Tuning a minibinder against a prolyl-tRNA synthetase associated domain

A phenylalanine on a loop lies at the heart of this binding site, with leucines, prolines and basic side chains around it. The target is a prolyl-tRNA synthetase associated domain-containing protein from Bacillales, and the binder is a helical minibinder of 68 residues. All structures and binding outcomes here are computed, not measured.

Target sequence: MDKDKKVYYTLEQLDIDYTVQQHEAVFTSEDVKAITPAIKGMHCKNLFLRNKKGDVHYLAVLPDTKNLNLKELSKTIDSTNLSFASPGRLNKYLKVEPGSVSIFSLINDDDTNVKLIIDRDILECNVINFHPNINTATISLPIDGFYKYIKTLNNDITYIS

Starting binder: EEPVTLEEIDEIIEELAREILKDFKPDKIEKVIEELIKFHRFYFSQNPGLTKSDFIENARNNVEDYLQ

In silico complex, binder last:
């Protein structure tokens, strides 16, 4: 099943309302800025991280306007030094390319290997946006739909401020 | 301490990969370098402000993964 179609199928099976907008591939922060005016709502960074040993992985989701301080985060979640996880790890655990990482990548984490870290600031919206595991489209969904999706996850979830 | 620059990102990854993966075939080393440069430039653009020393630690961890 195509990477994005698995996301649409999941949302439809959960009876979650959403819309999809197609756009040119997003590879850089400049590319993200090019689509933001046309797609309203909360835009997020989705950062795939690992601890120092590399036996624990995290997906951190925060507003695209904030920067993640890895040292502060490691203290907050009581982890050893955190690093951005390599493309090989990203492919192994989430089966997506670096520019396509999103909250919906957790659909591919069958064994619940990835711990979800949510910055509470992303919840301050009526509509939230994520890639459907491809970087040429963006899903927009109501925040209530986001909560409904999150409730289906078996992954450990930690909220941070 | 000053944030790492784009030029430094490339240099650091190349140096680490050639040092750590020295026993790999040359074609493999070059592919790893290319992949990791694209990857780290992407995360740097999304999350700037890492110091050079912090970036080296981050990059070393990711290069060492290829020794698995």
């Amino acid at each position: 099943m195509d990477k994005d179609k698995k996301v649409y199928y999941t949302l439809e099976q959960l009876d979650i309302d959403y819309t999809v907008q197609q756009h040119e591939a997003v590879f850089t922060s400049e590319d993200v800025k090019a689509i933001t005016p046309a797609i309203k709502g909360m835009h997020c960074k989705n950062l795939f991280l690992r601890n120092k040993k590399g036996d624990v992985h995290y997906l951190a989701v925060l507003p695209d306007t904030k920067n993640l301080n890895l040292k502060e985060l490691s203290k907050t979640i009581d982890s050893t030094n955190l690093s951005f996880a390599s493309p090989g790890r990203l492919n192994k655990y989430l089966k997506v390319e670096p520019g396509s990482v999103s909250i919906f990548s957790l659909i591919n984490d069958d064994d619940t290997n990835v711990k979800l870290i949510i910055d509470r600031d992303i919840l301050e919206c009526n509509v939230i946006n994520f890639h459907p595991n491809i970087n040429t489209a963006t899903i927009s969904l109501p925040i209530d739909g986001f909560y409904k999706y999150i409730k289906t996850l078996n992954n450990d979830i930690t909220y941070i401020s | 301490e000053e944030p790492v620059t784009l030029e430094e990102i490339d240099e650091i990854i190349e140096e680490l990969a050639r040092e750590i993966l020295k026993d790999f075939k040359p074609d493999k080393i070059e592919k790893v370098i290319e992949e990791l440069i694209k990857f780290h430039r992407f995360y740097f653009s999304q999350n700037p402000g890492l110091t050079k020393s912090d970036f080296i630690e981050n990059a070393r961890n990711n290069v060492e993964d290829y020794l698995q």

That phenylalanine is target F84, and the binder approaches it with helix 2, helix 3 and the loop between them. Each mutant is made from the incumbent, the best design so far, and compared with it. Residues belong to the binder unless marked as the target's.

If F42->H is made, would you predict a stronger or weaker binder? Neither; it is comparable to before. On helix 2, F42 rests against target F27, P98 and G99. Histidine gives up target G99 but hydrogen-bonds to the backbone of target F27, plausibly an even trade. The starting design remains the incumbent.

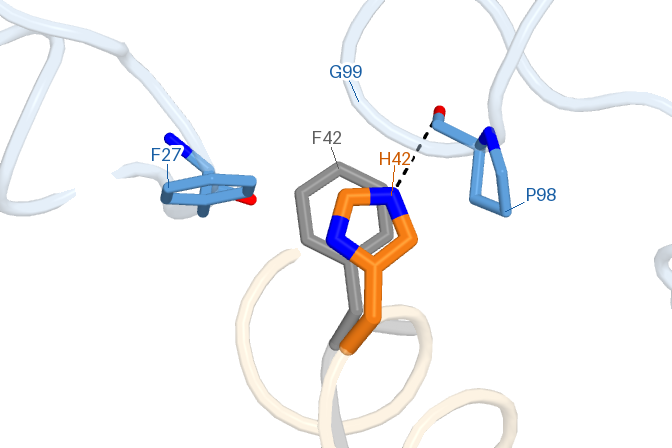
F42->H, with the old side chain in gray, the new one in orange, and target F27, P98 and G99 in blue. Only one of the repeated predictions is pictured each time, with dashes for its possible hydrogen bonds; only those that persist from model to model count as bonds in the text.

Does P48->H/E57->D/N58->D reduce predicted binding? No, binding holds, and the incumbent stays. In the loop, H48 makes a backbone hydrogen bond with target N67. On helix 3, the shorter D57 loses the salt bridge to target K52, while D58 adds a hydrogen bond to target S83. Gains and losses may cancel.

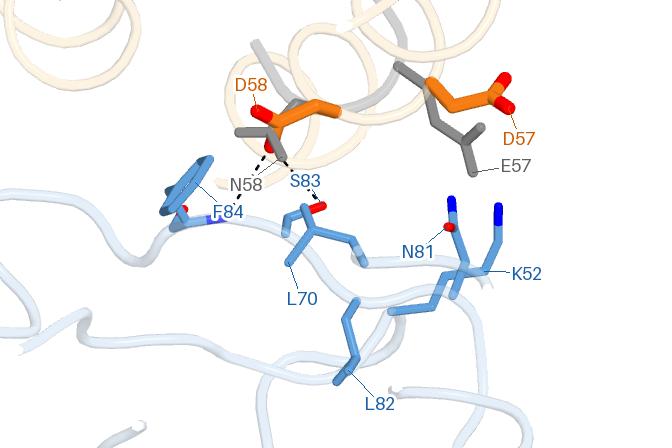
N58->D and E57->D near target K52, N81, S83 and F84.

Is the Y43->F mutant a weaker or stronger partner in the model? Apparently neither, so it is not kept. Either ring on helix 2 lies against target L47 and F84, which suggests that the hydroxyl adds little at this hydrophobic patch.

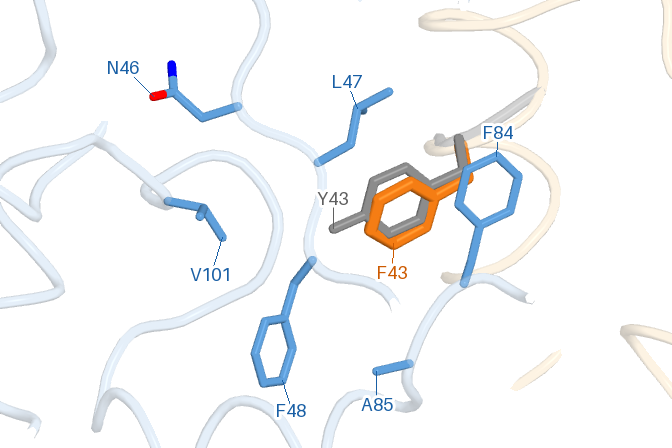
Y43->F beside target L47, F48 and F84.

With N47->M, would you expect stronger or weaker binding? Neither; the prediction is comparable. The loop asparagine hydrogen-bonds to the backbone of target L68. Methionine cannot, but it adds hydrophobic contact with target L47 and L70, perhaps in compensation. N47 stays.

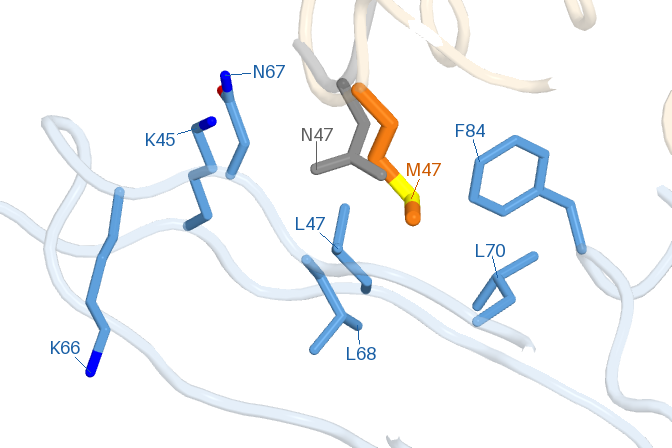
N47->M among target L47, N67, L68, L70 and F84.

Does E57->M reduce computed binding? No, it holds, and the incumbent is unchanged. The salt bridge to target K52 and hydrogen bond to target N81 give way to simple packing against the latter. That bridge seems dispensable, as charge pairs open to water often are.

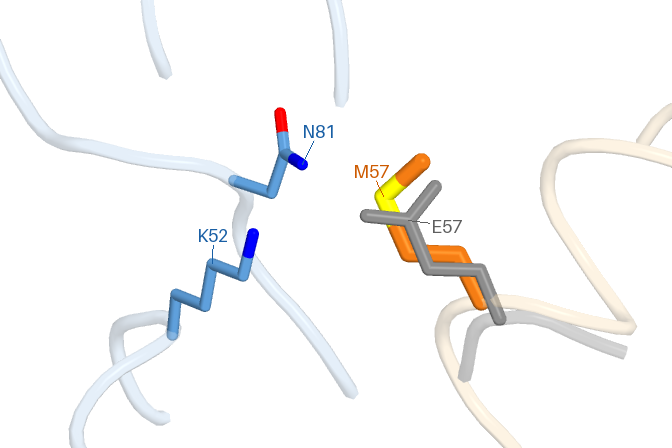
E57->M with target K52 and N81.

Is F39->P/Q46->A/D65->G a weaker or stronger partner? Weaker, the prediction says, and it is dropped. On helix 2, P39 loses the ring's contacts with target F84, A85 and S86, and A46 only grazes target K45. On helix 3, G65 gives up the salt bridges to target R50 and R89. Proline and glycine also tend to destabilize helices, so no single mutation can be blamed.

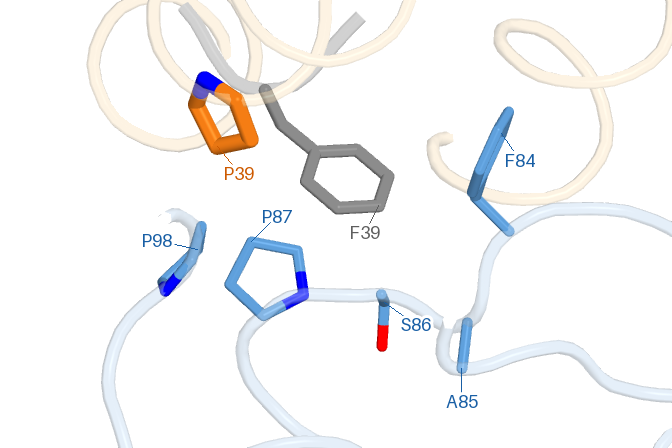
F39->P facing target F84, A85, S86, P87 and P98.

If N47->V is made, is the modelled binder stronger or weaker? Neither, and N47 again stays. Valine remains against target L68 and F84 but loses the hydrogen bond to the target backbone. As with methionine, a nonpolar side chain seems an adequate substitute.

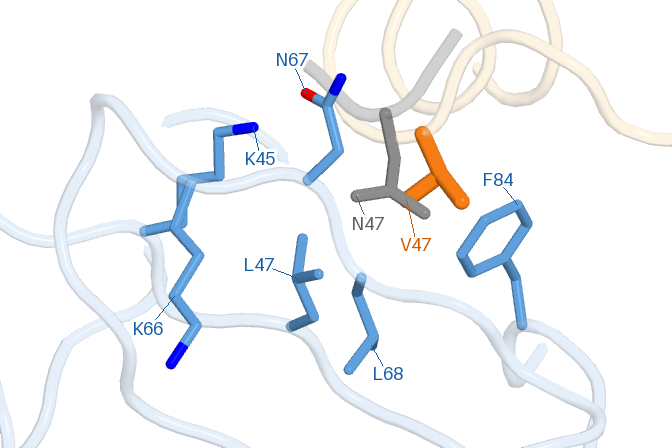
N47->V near target L47, N67, L68 and F84.

Does L50->Y/D54->Q lower predicted affinity? No, it holds, and the incumbent stands. From the loop, L50 only brushes target F84, whereas tyrosine settles against target L70 and F84 and hydrogen-bonds to the backbone of target L68. On helix 3, Q54 loses the salt bridge to target K71, possibly offsetting that gain.

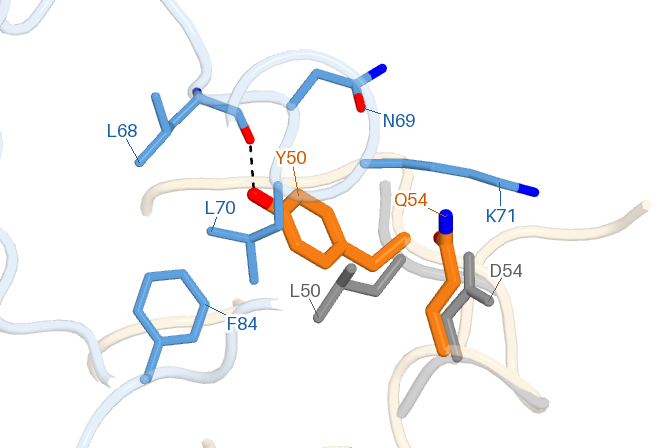
L50->Y and D54->Q beside target L68, L70, K71 and F84.

Is F39->Y/Q46->L a weaker or stronger partner? Stronger, it appears from the prediction, and it becomes the incumbent. Y39 still lies along target A85, S86, P87 and P98, and now hydrogen-bonds to the backbone of target A85. L46 keeps the backbone hydrogen bond with target K45 and adds nonpolar contact with target L47. N47 also gains a hydrogen bond to target K45. Either mutation, or both, could be responsible.

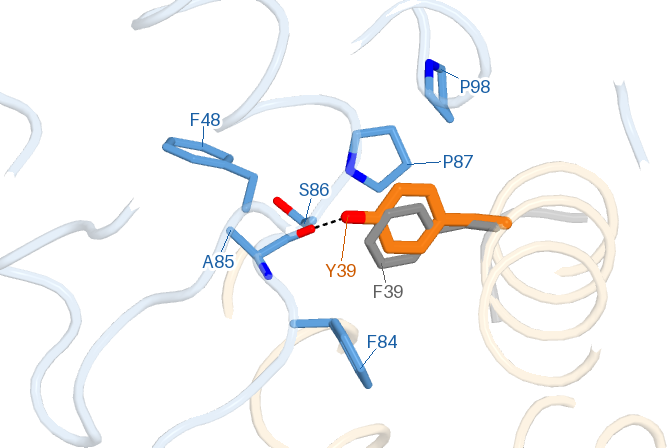
F39->Y against target A85, S86, P87 and P98.

Would you expect Y43->W/L50->K to give a stronger or weaker binder? Weaker, as computed, so it is set aside. Tryptophan retains target L47 and F84 and reaches target P98, and K50 still touches target F84, but N47 loses its hydrogen bond to target K45. The large ring may crowd the interface, or lysine may sit poorly on a hydrophobic patch ringed by positive charge.

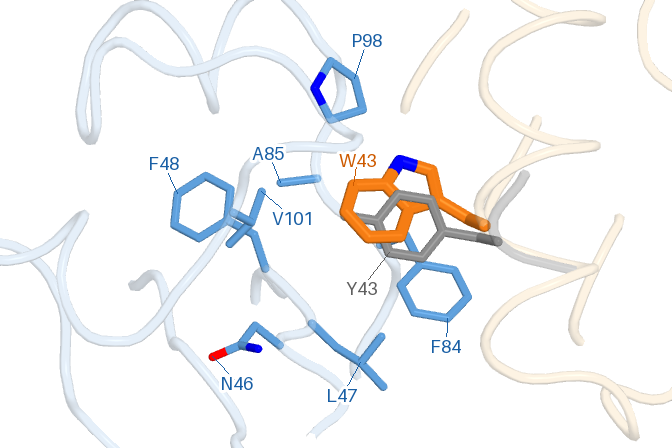
Y43->W among target L47, F84, P98 and V101.

Does K38->G reduce predicted binding? No, it increases it, and the mutation is carried forward. Neither residue at this helix 2 position makes lasting contact with the target, so the contacts do not explain the gain.

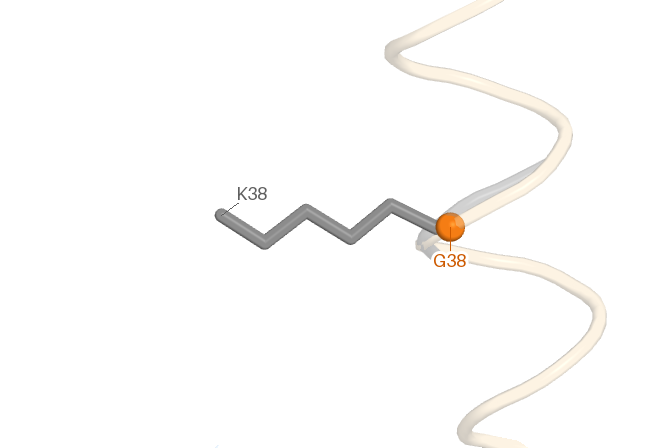
K38->G, with no target residue close enough to be drawn.

Is the D65->Y mutant a weaker or stronger partner? Far weaker in the prediction, and it is discarded. D65 forms salt bridges with target R50 and R89 and a hydrogen bond with target S86. With tyrosine, the binder cannot be placed reliably, so there are no new contacts to read. A small acid probably suits these arginines much better than a bulky neutral ring.

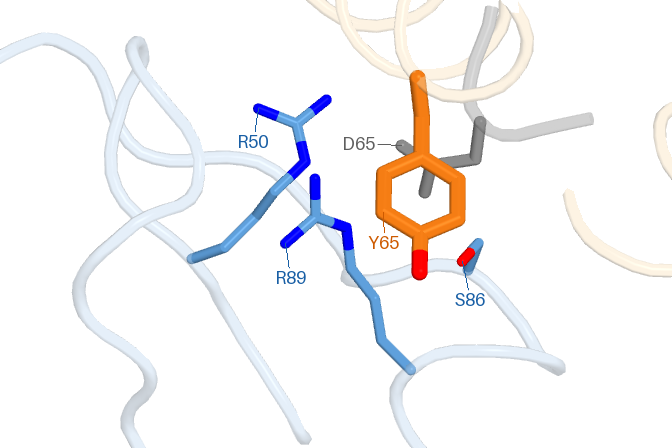
D65->Y with target R50, S86 and R89.

If Y39->F is made, is predicted binding stronger or weaker? Neither, and Y39 stays. Phenylalanine covers much the same target loop without the hydrogen bond to target A85, and N62 and D65 lose hydrogen bonds to target S86. The ring seems to matter more than its hydroxyl.

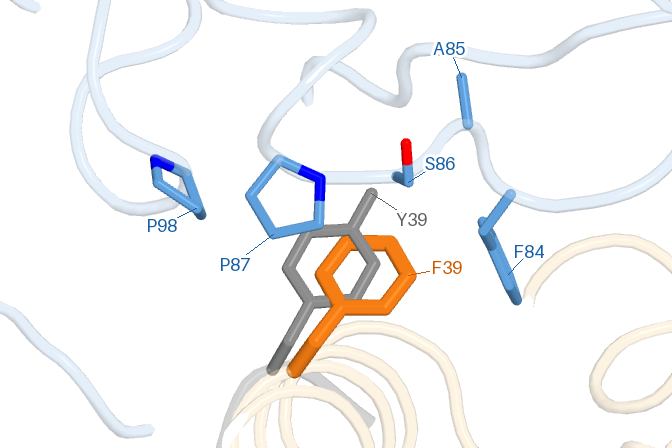
Y39->F along target F84, A85, S86 and P87.

Does L46->V reduce modelled binding? No, it increases it, making a new incumbent. Valine keeps the packing and backbone hydrogen bond with target K45 but lets go of target L47, while S45 gains a hydrogen bond to the backbone of target S29. The smaller side chain may let the end of helix 2 seat better.

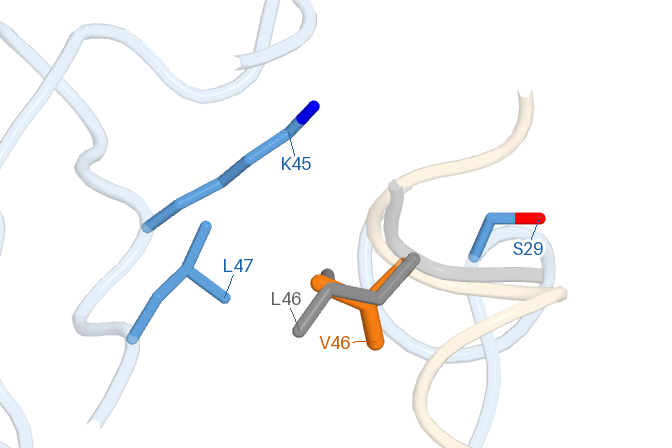
L46->V near target S29, K45 and L47.

Is F42->H/D54->E/N62->Q a weaker or stronger partner? Weaker, by the computation, so the incumbent stays. H42 hydrogen-bonds to the backbone of target F27 but leaves target P98 and G99. E54, despite its unchanged charge, loses the salt bridge to target K71. On helix 3, Q62 preserves the hydrogen bonds to the backbone of target F84 and S86. The cost cannot be assigned to one mutation.

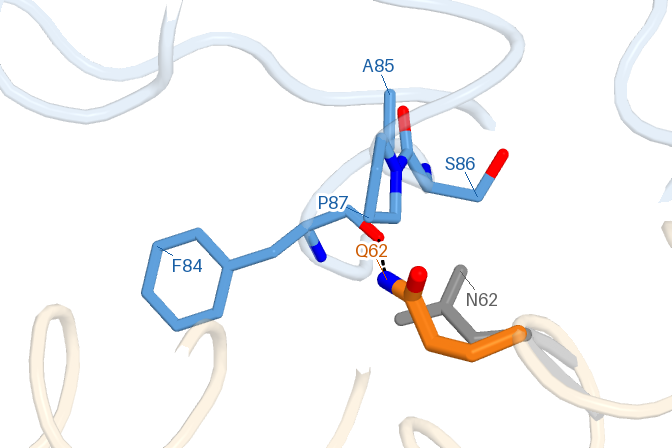
N62->Q beside target F84, A85, S86 and P87.

With F42->H alone, would you now predict a stronger or weaker binder? Weaker, and it is not kept. Where phenylalanine presses on target F27, P98 and G99, histidine only skims the surface and makes no hydrogen bond. D65 also loses packing against target R89. The same mutation is neutral in the starting design, so its effect appears to depend on the surrounding sequence.

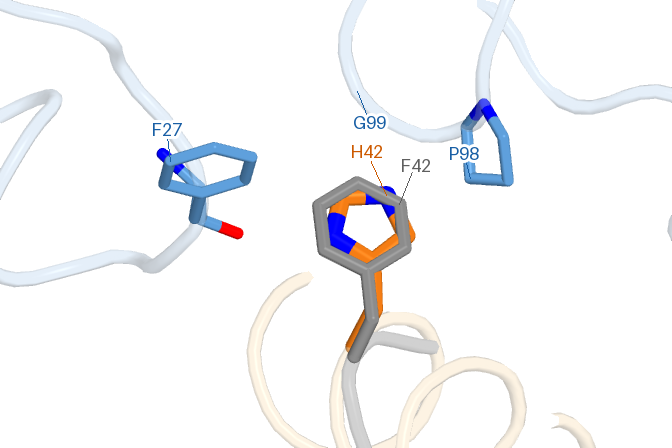
F42->H facing target F27, P98 and G99.

Does F42->H/Y43->L/N58->S reduce predicted binding? No, it increases it, and all three mutations enter the incumbent. H42 trades packing for a hydrogen bond to the backbone of target F27. L43 leaves target L47 but stays on target F84, and S58 keeps the hydrogen bond to that phenylalanine's backbone. Elsewhere, Y39 reaches target L90, P48 makes a backbone hydrogen bond with target N67, and S53 hydrogen-bonds to target K71. Smaller side chains around target F84 may let the binder settle differently, though the credit belongs to the combination.

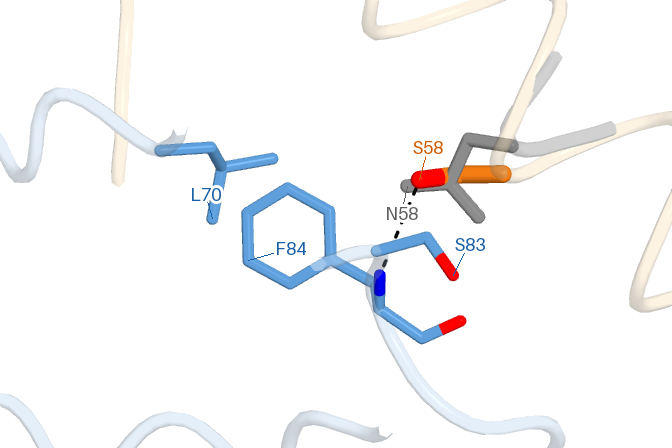
N58->S with target L70, S83 and F84.

Is V46->E/N47->Y/P48->V a weaker or stronger partner? Much weaker, it appears in the model, and the incumbent stands. The mutated stretch still touches the target, but its hydrogen bonds with target K45, N67 and L68 are gone. Farther away, S53 loses its bond to target K71, and N62 its bond to target S86. Adding bulk while removing proline may reshape the loop and shift helix 3.

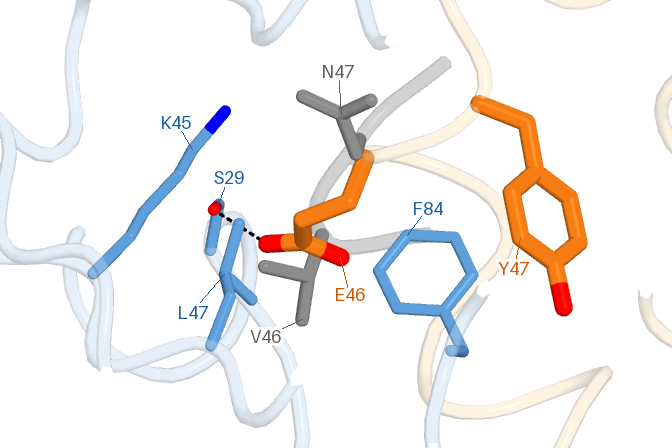
N47->Y and V46->E near target S29, K45, L47 and F84, with the old binder laid onto the new pose.

If N62->Q is made, would you predict a stronger or weaker binder? Neither, and N62 stays. The longer amide still hydrogen-bonds to the backbone of target F84 and rests against target S86, although it loses the hydrogen bond to the latter. That bond seems expendable here.

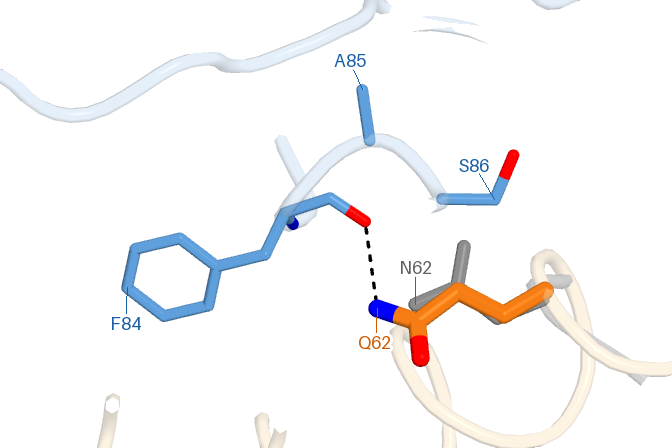
N62->Q against target F84, A85 and S86.

The best design overall carries K38->G/F39->Y/F42->H/Y43->L/Q46->V/N58->S. It is predicted to bind far better than the starting design, and its interface is modelled with confidence.

Final binder: EEPVTLEEIDEIIEELAREILKDFKPDKIEKVIEELIGYHRHLFSVNPGLTKSDFIESARNNVEDYLQ

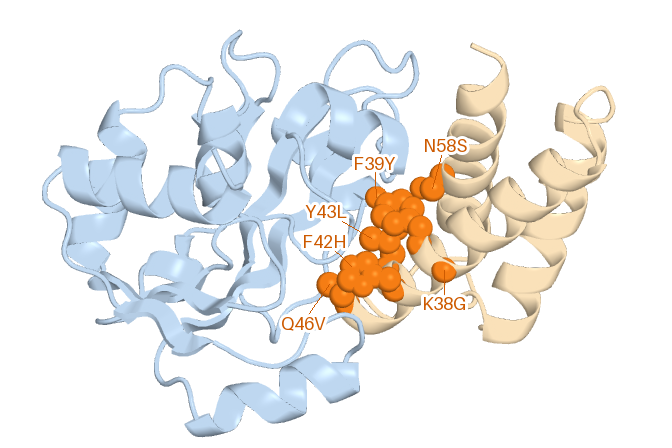
The final complex, with the target in pale blue, the binder in pale orange, and side chains that differ from the start as orange spheres.

The predictions favor a binder that surrounds target F84 and hydrogen-bonds to the nearby backbone. That means an aromatic ring at 39 along target A85 to P87, a small polar residue at 58, an amide at 62, and aspartate at 65 to meet target R50 and R89. Valine is preferred to leucine at 46. Leucine at 43 and serine at 58 do well together with histidine at 42, which brings no gain alone. Glycine at 38 is favored for reasons the contacts do not reveal.

There is room for variation at 57, and position 47 accepts methionine or valine. The predictions argue most clearly against tyrosine at 65 and against the joint change at 46 to 48 that strips away the loop's hydrogen bonds. They also disfavor proline at 39, glycine at 65, tryptophan at 43, lysine at 50 and glutamate at 54, though each of these appears only alongside other mutations.